# Substitutions in a nanobody against a DUF4935 domain-containing protein

The target was a DUF4935 domain-containing protein from an Anaerolineae bacterium.

Target sequence: MIKVFIDTSALFAAIYSSSGSARDLLRLRALGKVSLLISQLVVEETERNLRKKASDKLAAYQSLITSTAFTIVPDPSKEQVVAALAYTAFKDAPIIAAAIAAEADYVATYDRKDLLDKPEVARNSRLKIVTPDVVVAAVVAEDEDTEE

Starting nanobody sequence: QVQLQESGGGLVQAGGSLRLSCAASGGTSSILDMAWFRQAPGKAREFAAGIRRVERLTDYEDSVKGRFTISRDNAKNTMYLQMNSLKPEDTAVYYCAASTYLGDAVIRSIDEVNYWGKGTQVTVSS

Modelled complex:
Amino acid sequence: MIKVFIDTSALFAAIYSSSGSARDLLRLRALGKVSLLISQLVVEETERNLRKKASDKLAAYQSLITSTAFTIVPDPSKEQVVAALAYTAFKDAPIIAAAIAAEADYVATYDRKDLLDKPEVARNSRLKIVTPDVVVAAVVAEDEDTEE
Amino acid sequence: QVQLQESGGGLVQAGGSLRLSCAASGGTSSILDMAWFRQAPGKAREFAAGIRRVERLTDYEDSVKGRFTISRDNAKNTMYLQMNSLKPEDTAVYYCAASTYLGDAVIRSIDEVNYWGKGTQVTVSS
């Protein structure tokens, strides 16, 4: 089963719209077609940002976290973060370290500057760092191969 | 950009059969759900049959159940509608519809459609 680590940007997209590729990952999880990984750090940062900037979305966020069968993975050790800093921006190193430690296949993100447009991060982490729509296409393609 | 092209419409006598095709091109890997809608003269465009890419789940409007069969060939990016036991009330323009997002079920509402075909005329004479 494909394992996808969800970063804060992709989680925000799923909260703000009932349609779109980020929401489709949640639907694919409900169908048992994908494994969704999220760290406790991402959960807490998303909640703090919603409390400050969009408190009207907080109830929807809490409902999404409780109803979606995310796998909550451990936050990375200091040593794991330091290793990721060799090729990752400071703010993203904890996300990349957590995804590596959890053995994710993909990181689903909308962060272009520091992740999507930085091929050295994907290359050195051996993670496929892509937008949610690319992950949806990969999961659907694998499902079609299995259904044969 | 996704494009949808219907074919297979025509004139047929009541009791006859037709097979509609909808070929998709341009960005087709993003197409998840597909459906046929139809619009009879003077009426609104209405759901006829739908098919999901995932699980290959199908659904039909009650008036066509047992007579129409929707199918999909994902390798060819083509959807089909086999229409048997045609009746004059099946006379309509049939539209191919596609969505790039999953819903909770097959497409049943116009509001769920991202792309439409141009339509193909089906006329059933009595």

The largely helical target site combined hydrophobic residues (Leu28, Leu31, Val136, Val140) with charged ones (Asp24, Arg27, Lys33, Asp143, Glu144, Glu147). All structures and binding outcomes described here were computed rather than measured. Numbering is sequential along each chain, and residues belong to the nanobody unless assigned to the target.

Initially, Leu32 in CDR1 rested on target Val136 and Val140, and Arg53 in CDR2 paired with target Glu144. In CDR3, Leu102 lay against target Asp24, Arg27 and Leu28. Each round modified the working design, the best variant so far.

## Round 1: Arg56 to Pro, Tyr101 to Phe

With these substitutions made, the working design was predicted to remain the better binder. Arg56 in CDR2 had grazed target Glu147, and Tyr101 in CDR3 had covered target Gly20. The variant could not be placed reliably, perhaps because proline constrained CDR2, although the lost charge or hydroxyl could also have mattered.

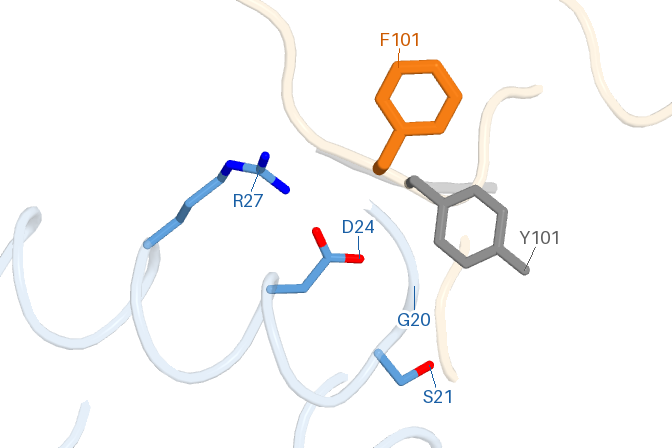
Tyr101 to Phe near target Gly20, Asp24 and Arg27, with the old side chain gray, the new one orange and target residues blue. These views use one predicted model apiece and draw its polar contacts as dashes; the description keeps to bonds found in a majority of the models.

## Round 2: Leu32 to Gln, Arg56 to Tyr, Tyr101 to Asn

Against the working design, this combination was predicted to lose on binding. No dependable pose emerged. Polar glutamine plausibly suited the two target valines less well than leucine, while asparagine offered target Gly20 less surface than tyrosine.

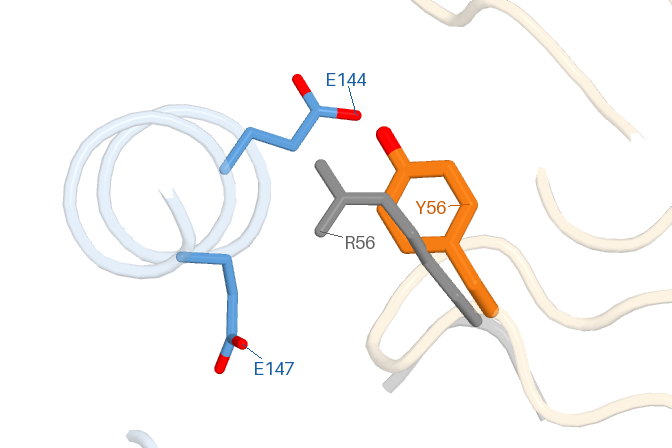
Arg56 to Tyr, laid onto the earlier pose, near target Glu144 and Glu147.

## Round 3: Glu55 to Asp, Tyr101 to Arg, Gly103 to Tyr

This form was predicted to perform on a par with the working design and was not kept. Arg101 preserved the contact with target Gly20 and added a salt bridge to target Asp24, while Tyr103 in CDR3, like glycine, only brushed target Arg27. In CDR2, the shorter Asp55 loosened its contact with target Leu31. Elsewhere, framework Arg72 gained a salt bridge to target Glu144 as Asn74 lost its hydrogen bond there, so gains and losses may have cancelled.

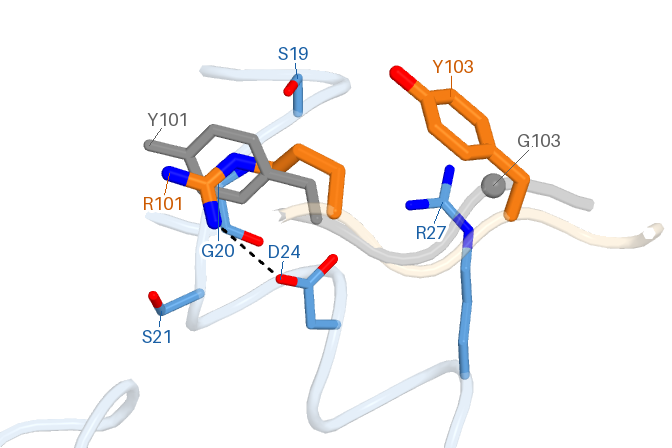
Tyr101 to Arg and Gly103 to Tyr near target Gly20, Asp24 and Arg27.

## Round 4: Glu55 to Gly, Ile110 to Glu

The computed effect on binding, judged against the working design, was a reduction. Glycine removed the side chain that had leaned on target Leu31, whereas Ile110 in CDR3 had made no lasting target contact. The pose became uncertain, and either change might have unsettled its loop.

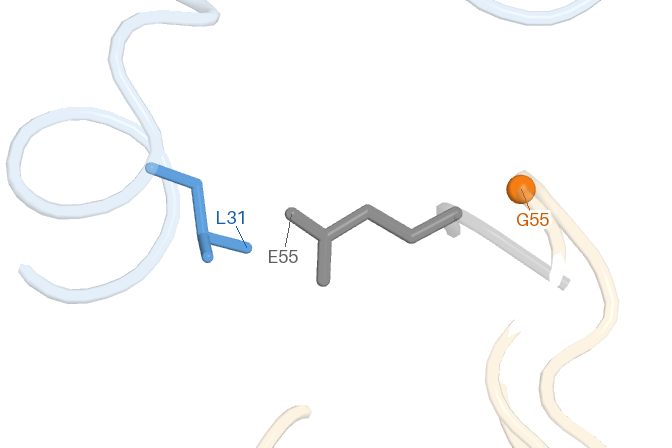
Glu55 to Gly, laid onto the earlier pose, near target Leu31.

## Round 5: Tyr101 to Arg, Gly103 to Tyr, Ala105 to Gly

This variant, the predictions suggested, might well bind more tightly, and it became the working design. Arg101 again offered target Asp24 a complementary charge that tyrosine lacked, and Tyr103 skimmed target Arg27. Val54 and Glu55 gained contacts with target Lys33, including a salt bridge from Glu55, although Arg53 packed less against target Glu144. Position 105 in CDR3 stayed off the interface. The advantage over round 3 could have come from Gly105, from retaining Glu55, or from both.

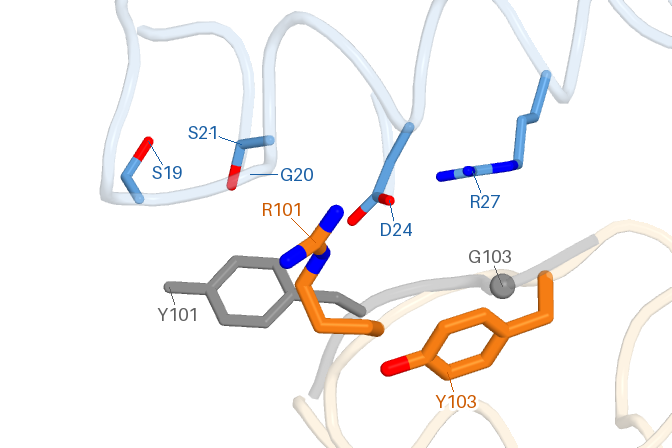
Tyr101 to Arg and Gly103 to Tyr beside target Gly20, Asp24 and Arg27.

## Round 6: Arg52 to Tyr, Glu55 to Gln, Asp104 to Glu

Had these substitutions gone ahead, predicted binding would have fallen far below the working design's. Arg52 in CDR2 had lightly touched target Leu31, while Glu55 and CDR3's Asp104 had paired with target Lys33 and Arg27, respectively. Neutralizing one acid and lengthening the other may have disrupted both bridges, but no reliable pose showed this.

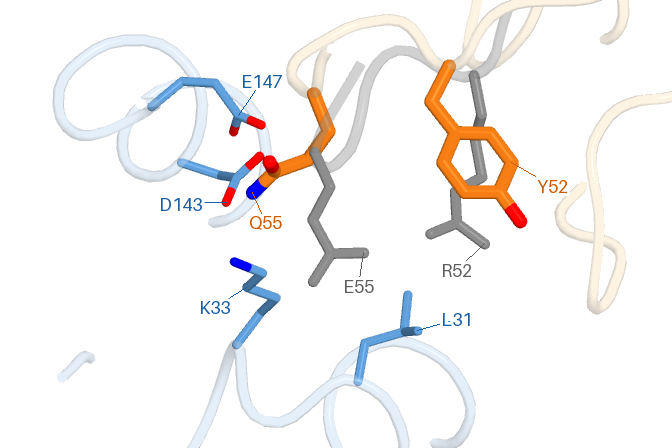
Glu55 to Gln and Arg52 to Tyr, laid onto the earlier pose, near target Leu31 and Lys33.

## Round 7: Arg53 to Asn, Arg56 to Trp, Asp104 to Lys

Against the working design, this set lost heavily on predicted binding. Its placement was unresolved, but charge offered an explanation: two arginines disappeared from beside target Glu144 and Glu147, and a positive lysine replaced the acidic partner of target Arg27.

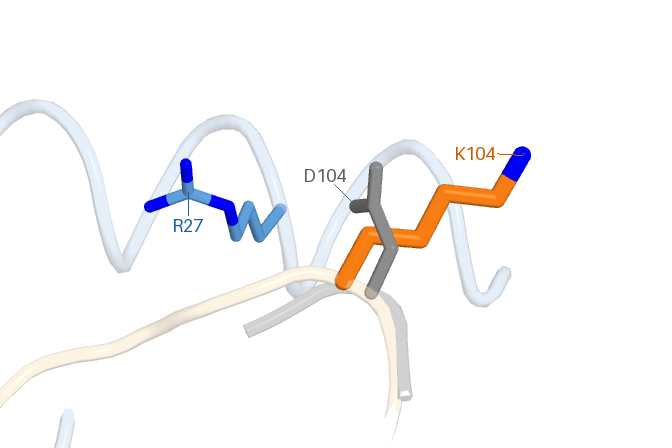
Asp104 to Lys, laid onto the earlier pose, near target Arg27.

## Round 8: Asp33 to Gly, Glu55 to Asp

This form was predicted to perform better than the working design and was carried forward. Asp55 gave up the salt bridge to target Lys33 and backbone hydrogen bonds to target Asp143 and Glu147, while Arg56 gained a bridge to target Glu147. Position 33 in CDR1 had no stable target contact before or after. The contacts did not clearly explain the gain, though removing a negative charge may have suited this acidic site.

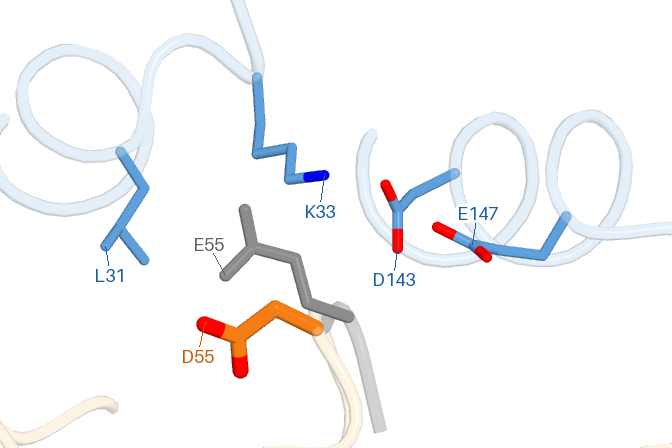
Glu55 to Asp near target Leu31, Lys33, Asp143 and Glu147.

## Round 9: Arg52 to Phe, Arg101 to Lys

The modelled effect on binding was a large reduction from the working design. Arg52 had rested on target Leu31 and Arg101 had bridged to target Asp24, but the variant found no convincing pose. Lysine kept the charge, so arginine's reach at 101 may have mattered, unless the rigid ring at 52 was responsible.

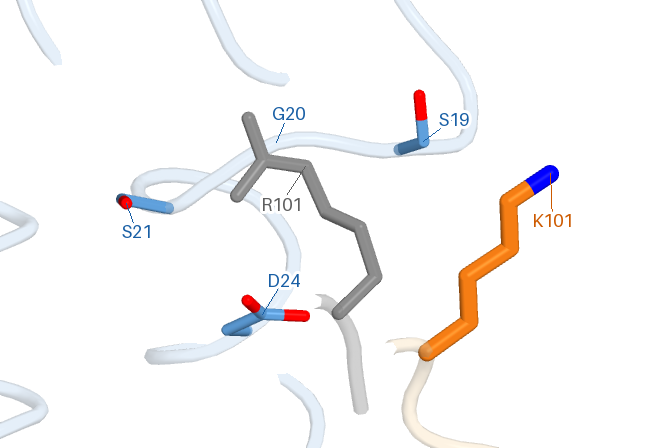
Arg101 to Lys near target Gly20 and Asp24.

## Round 10: Arg53 to Tyr, Asp55 to Glu, Arg56 to Gly

Taken as a whole, this variant was expected to bind far less tightly than the working design. It lacked a reliable pose. Since glutamate at 55 had been tolerated earlier, the likelier cause was removing the arginines that bridged to target Glu144 and Glu147.

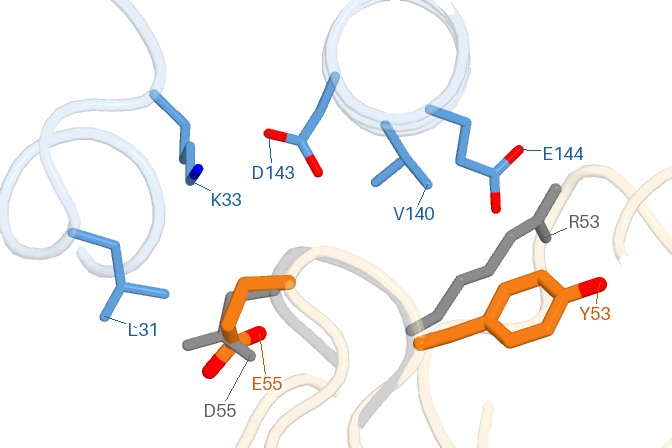
Arg53 to Tyr and Asp55 to Glu, laid onto the earlier pose, near target Lys33, Val140 and Glu144.

## Round 11: Thr28 to Val, Ser29 to Pro, Ile107 to Phe

With these substitutions made, the working design was outperformed in predicted binding, and all three were kept. In CDR1, Pro29 grazed target Ala137 as serine had. Neither position 28 nor CDR3's position 107 held a target contact before or after, and Asp104 lost its bridge to target Arg27. The contacts left the gain unexplained, though proline may have steadied CDR1.

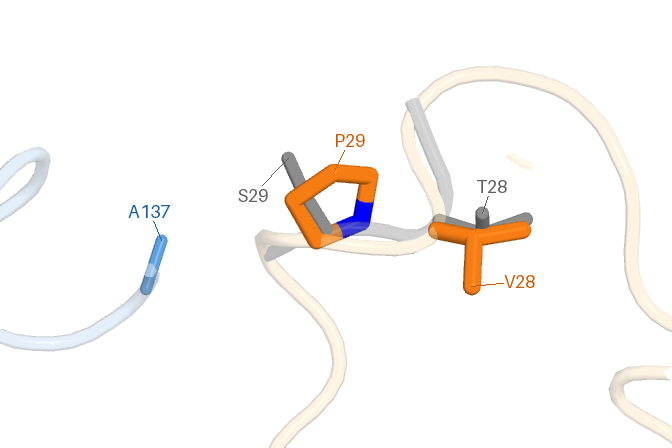
Ser29 to Pro and Thr28 to Val near target Ala137.

## Round 12: Arg53 to Tyr, Tyr103 to Leu, Asp104 to Glu

Against the working design, this combination was predicted to lose by a wide margin. No clear pose emerged. Tyr103 and Asp104 had only brushed target Arg27, whereas Arg53 had lain across target Val140 and paired with target Glu144, making its lost charge the main suspect.

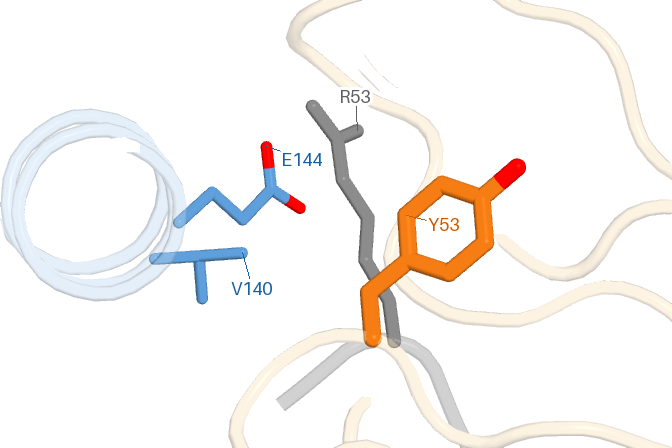
Arg53 to Tyr near target Val140 and Glu144.

## Round 13: Arg53 to Tyr, Arg56 to Asn, Tyr103 to Asp

In the predictions, this form performed far worse than the working design. Arg53's salt bridge was again forfeited, and Arg56 had lain near target Glu147 and Glu148. Asp103 might in principle have paired with target Arg27, but the more negative nanobody could not be placed with confidence.

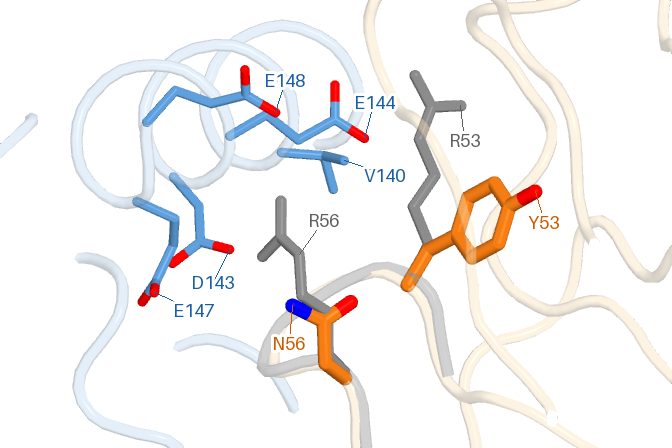
Arg53 to Tyr and Arg56 to Asn, laid onto the earlier pose, near target Val140, Glu144 and Glu147.

## Round 14: Asp55 to Asn, Tyr103 to Trp

The computed effect on binding, relative to the working design, was a large reduction. Yet both positions firmed up marginal contacts: Asn55 hydrogen-bonded to target Lys33, and Trp103 settled against target Arg27. Val54 exchanged target Asp143 for Leu31, and Asn74 lost its packing on target Glu144. The local gains may have displaced the wider interface, though the size of the loss remained unexplained.

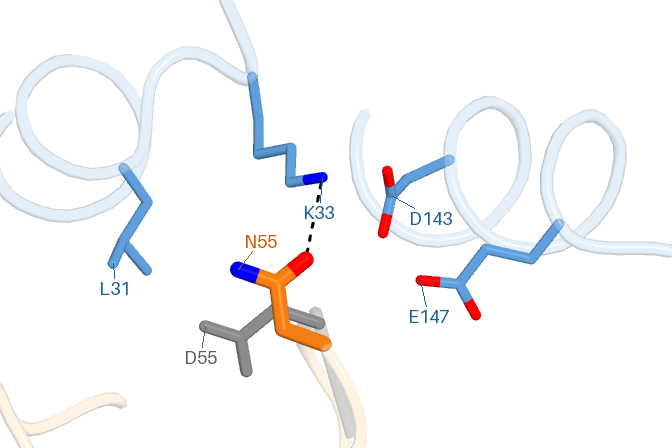
Asp55 to Asn near target Leu31, Lys33, Asp143 and Glu147.

## Round 15: Leu32 to Phe, Arg52 to Leu, Arg56 to Leu

This variant was expected to bind much less tightly than the working design. Its pose was indeterminate. Phenylalanine may have crowded Leu32's place against target Asp24 and Val136, while the leucines shortened the reach to target Leu31 and removed a charge near target Glu147.

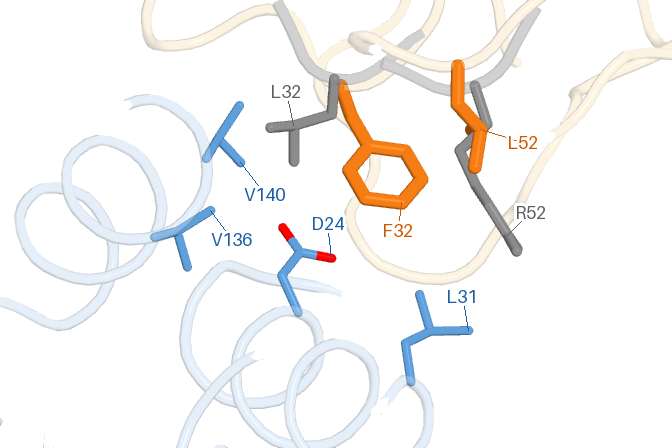
Leu32 to Phe and Arg52 to Leu, laid onto the earlier pose, near target Asp24, Leu31 and Val136.

## The final design and what the target favored

The best design came from round 11 and was predicted to bind far better than the start. It carried Val28, Pro29, Gly33, Asp55, Arg101, Tyr103, Gly105 and Phe107.

Final sequence: QVQLQESGGGLVQAGGSLRLSCAASGGVPSILGMAWFRQAPGKAREFAAGIRRVDRLTDYEDSVKGRFTISRDNAKNTMYLQMNSLKPEDTAVYYCAASTRLYDGVFRSIDEVNYWGKGTQVTVSS

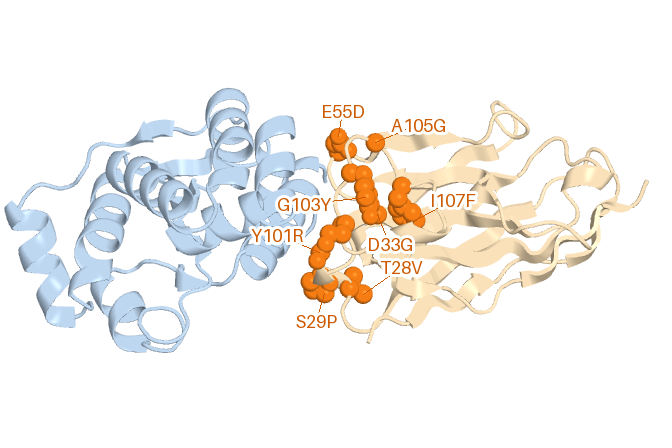
The final complex, with the target pale blue, the nanobody pale orange and substituted side chains as orange spheres.

The predictions favored aliphatic contacts flanked by arginines. Leu32, Val54 and Leu102 covered target Val136 and Leu28, and the backbone of Leu102 hydrogen-bonded to target Asp24 and Arg27. Arg101 paired with target Asp24, Arg53 and Arg72 paired with target Glu144, Arg52 rested on target Leu31, and Asn74 hydrogen-bonded to target Glu148.

Because substitutions always came together, individual preferences remained inferences. Within that limit, the predictions favored keeping arginine at 52, 53, 56 and 101, and avoiding polar or bulkier replacements for Leu32. They also disfavored Asn55 combined with Trp103, despite the closer local contacts of that pair.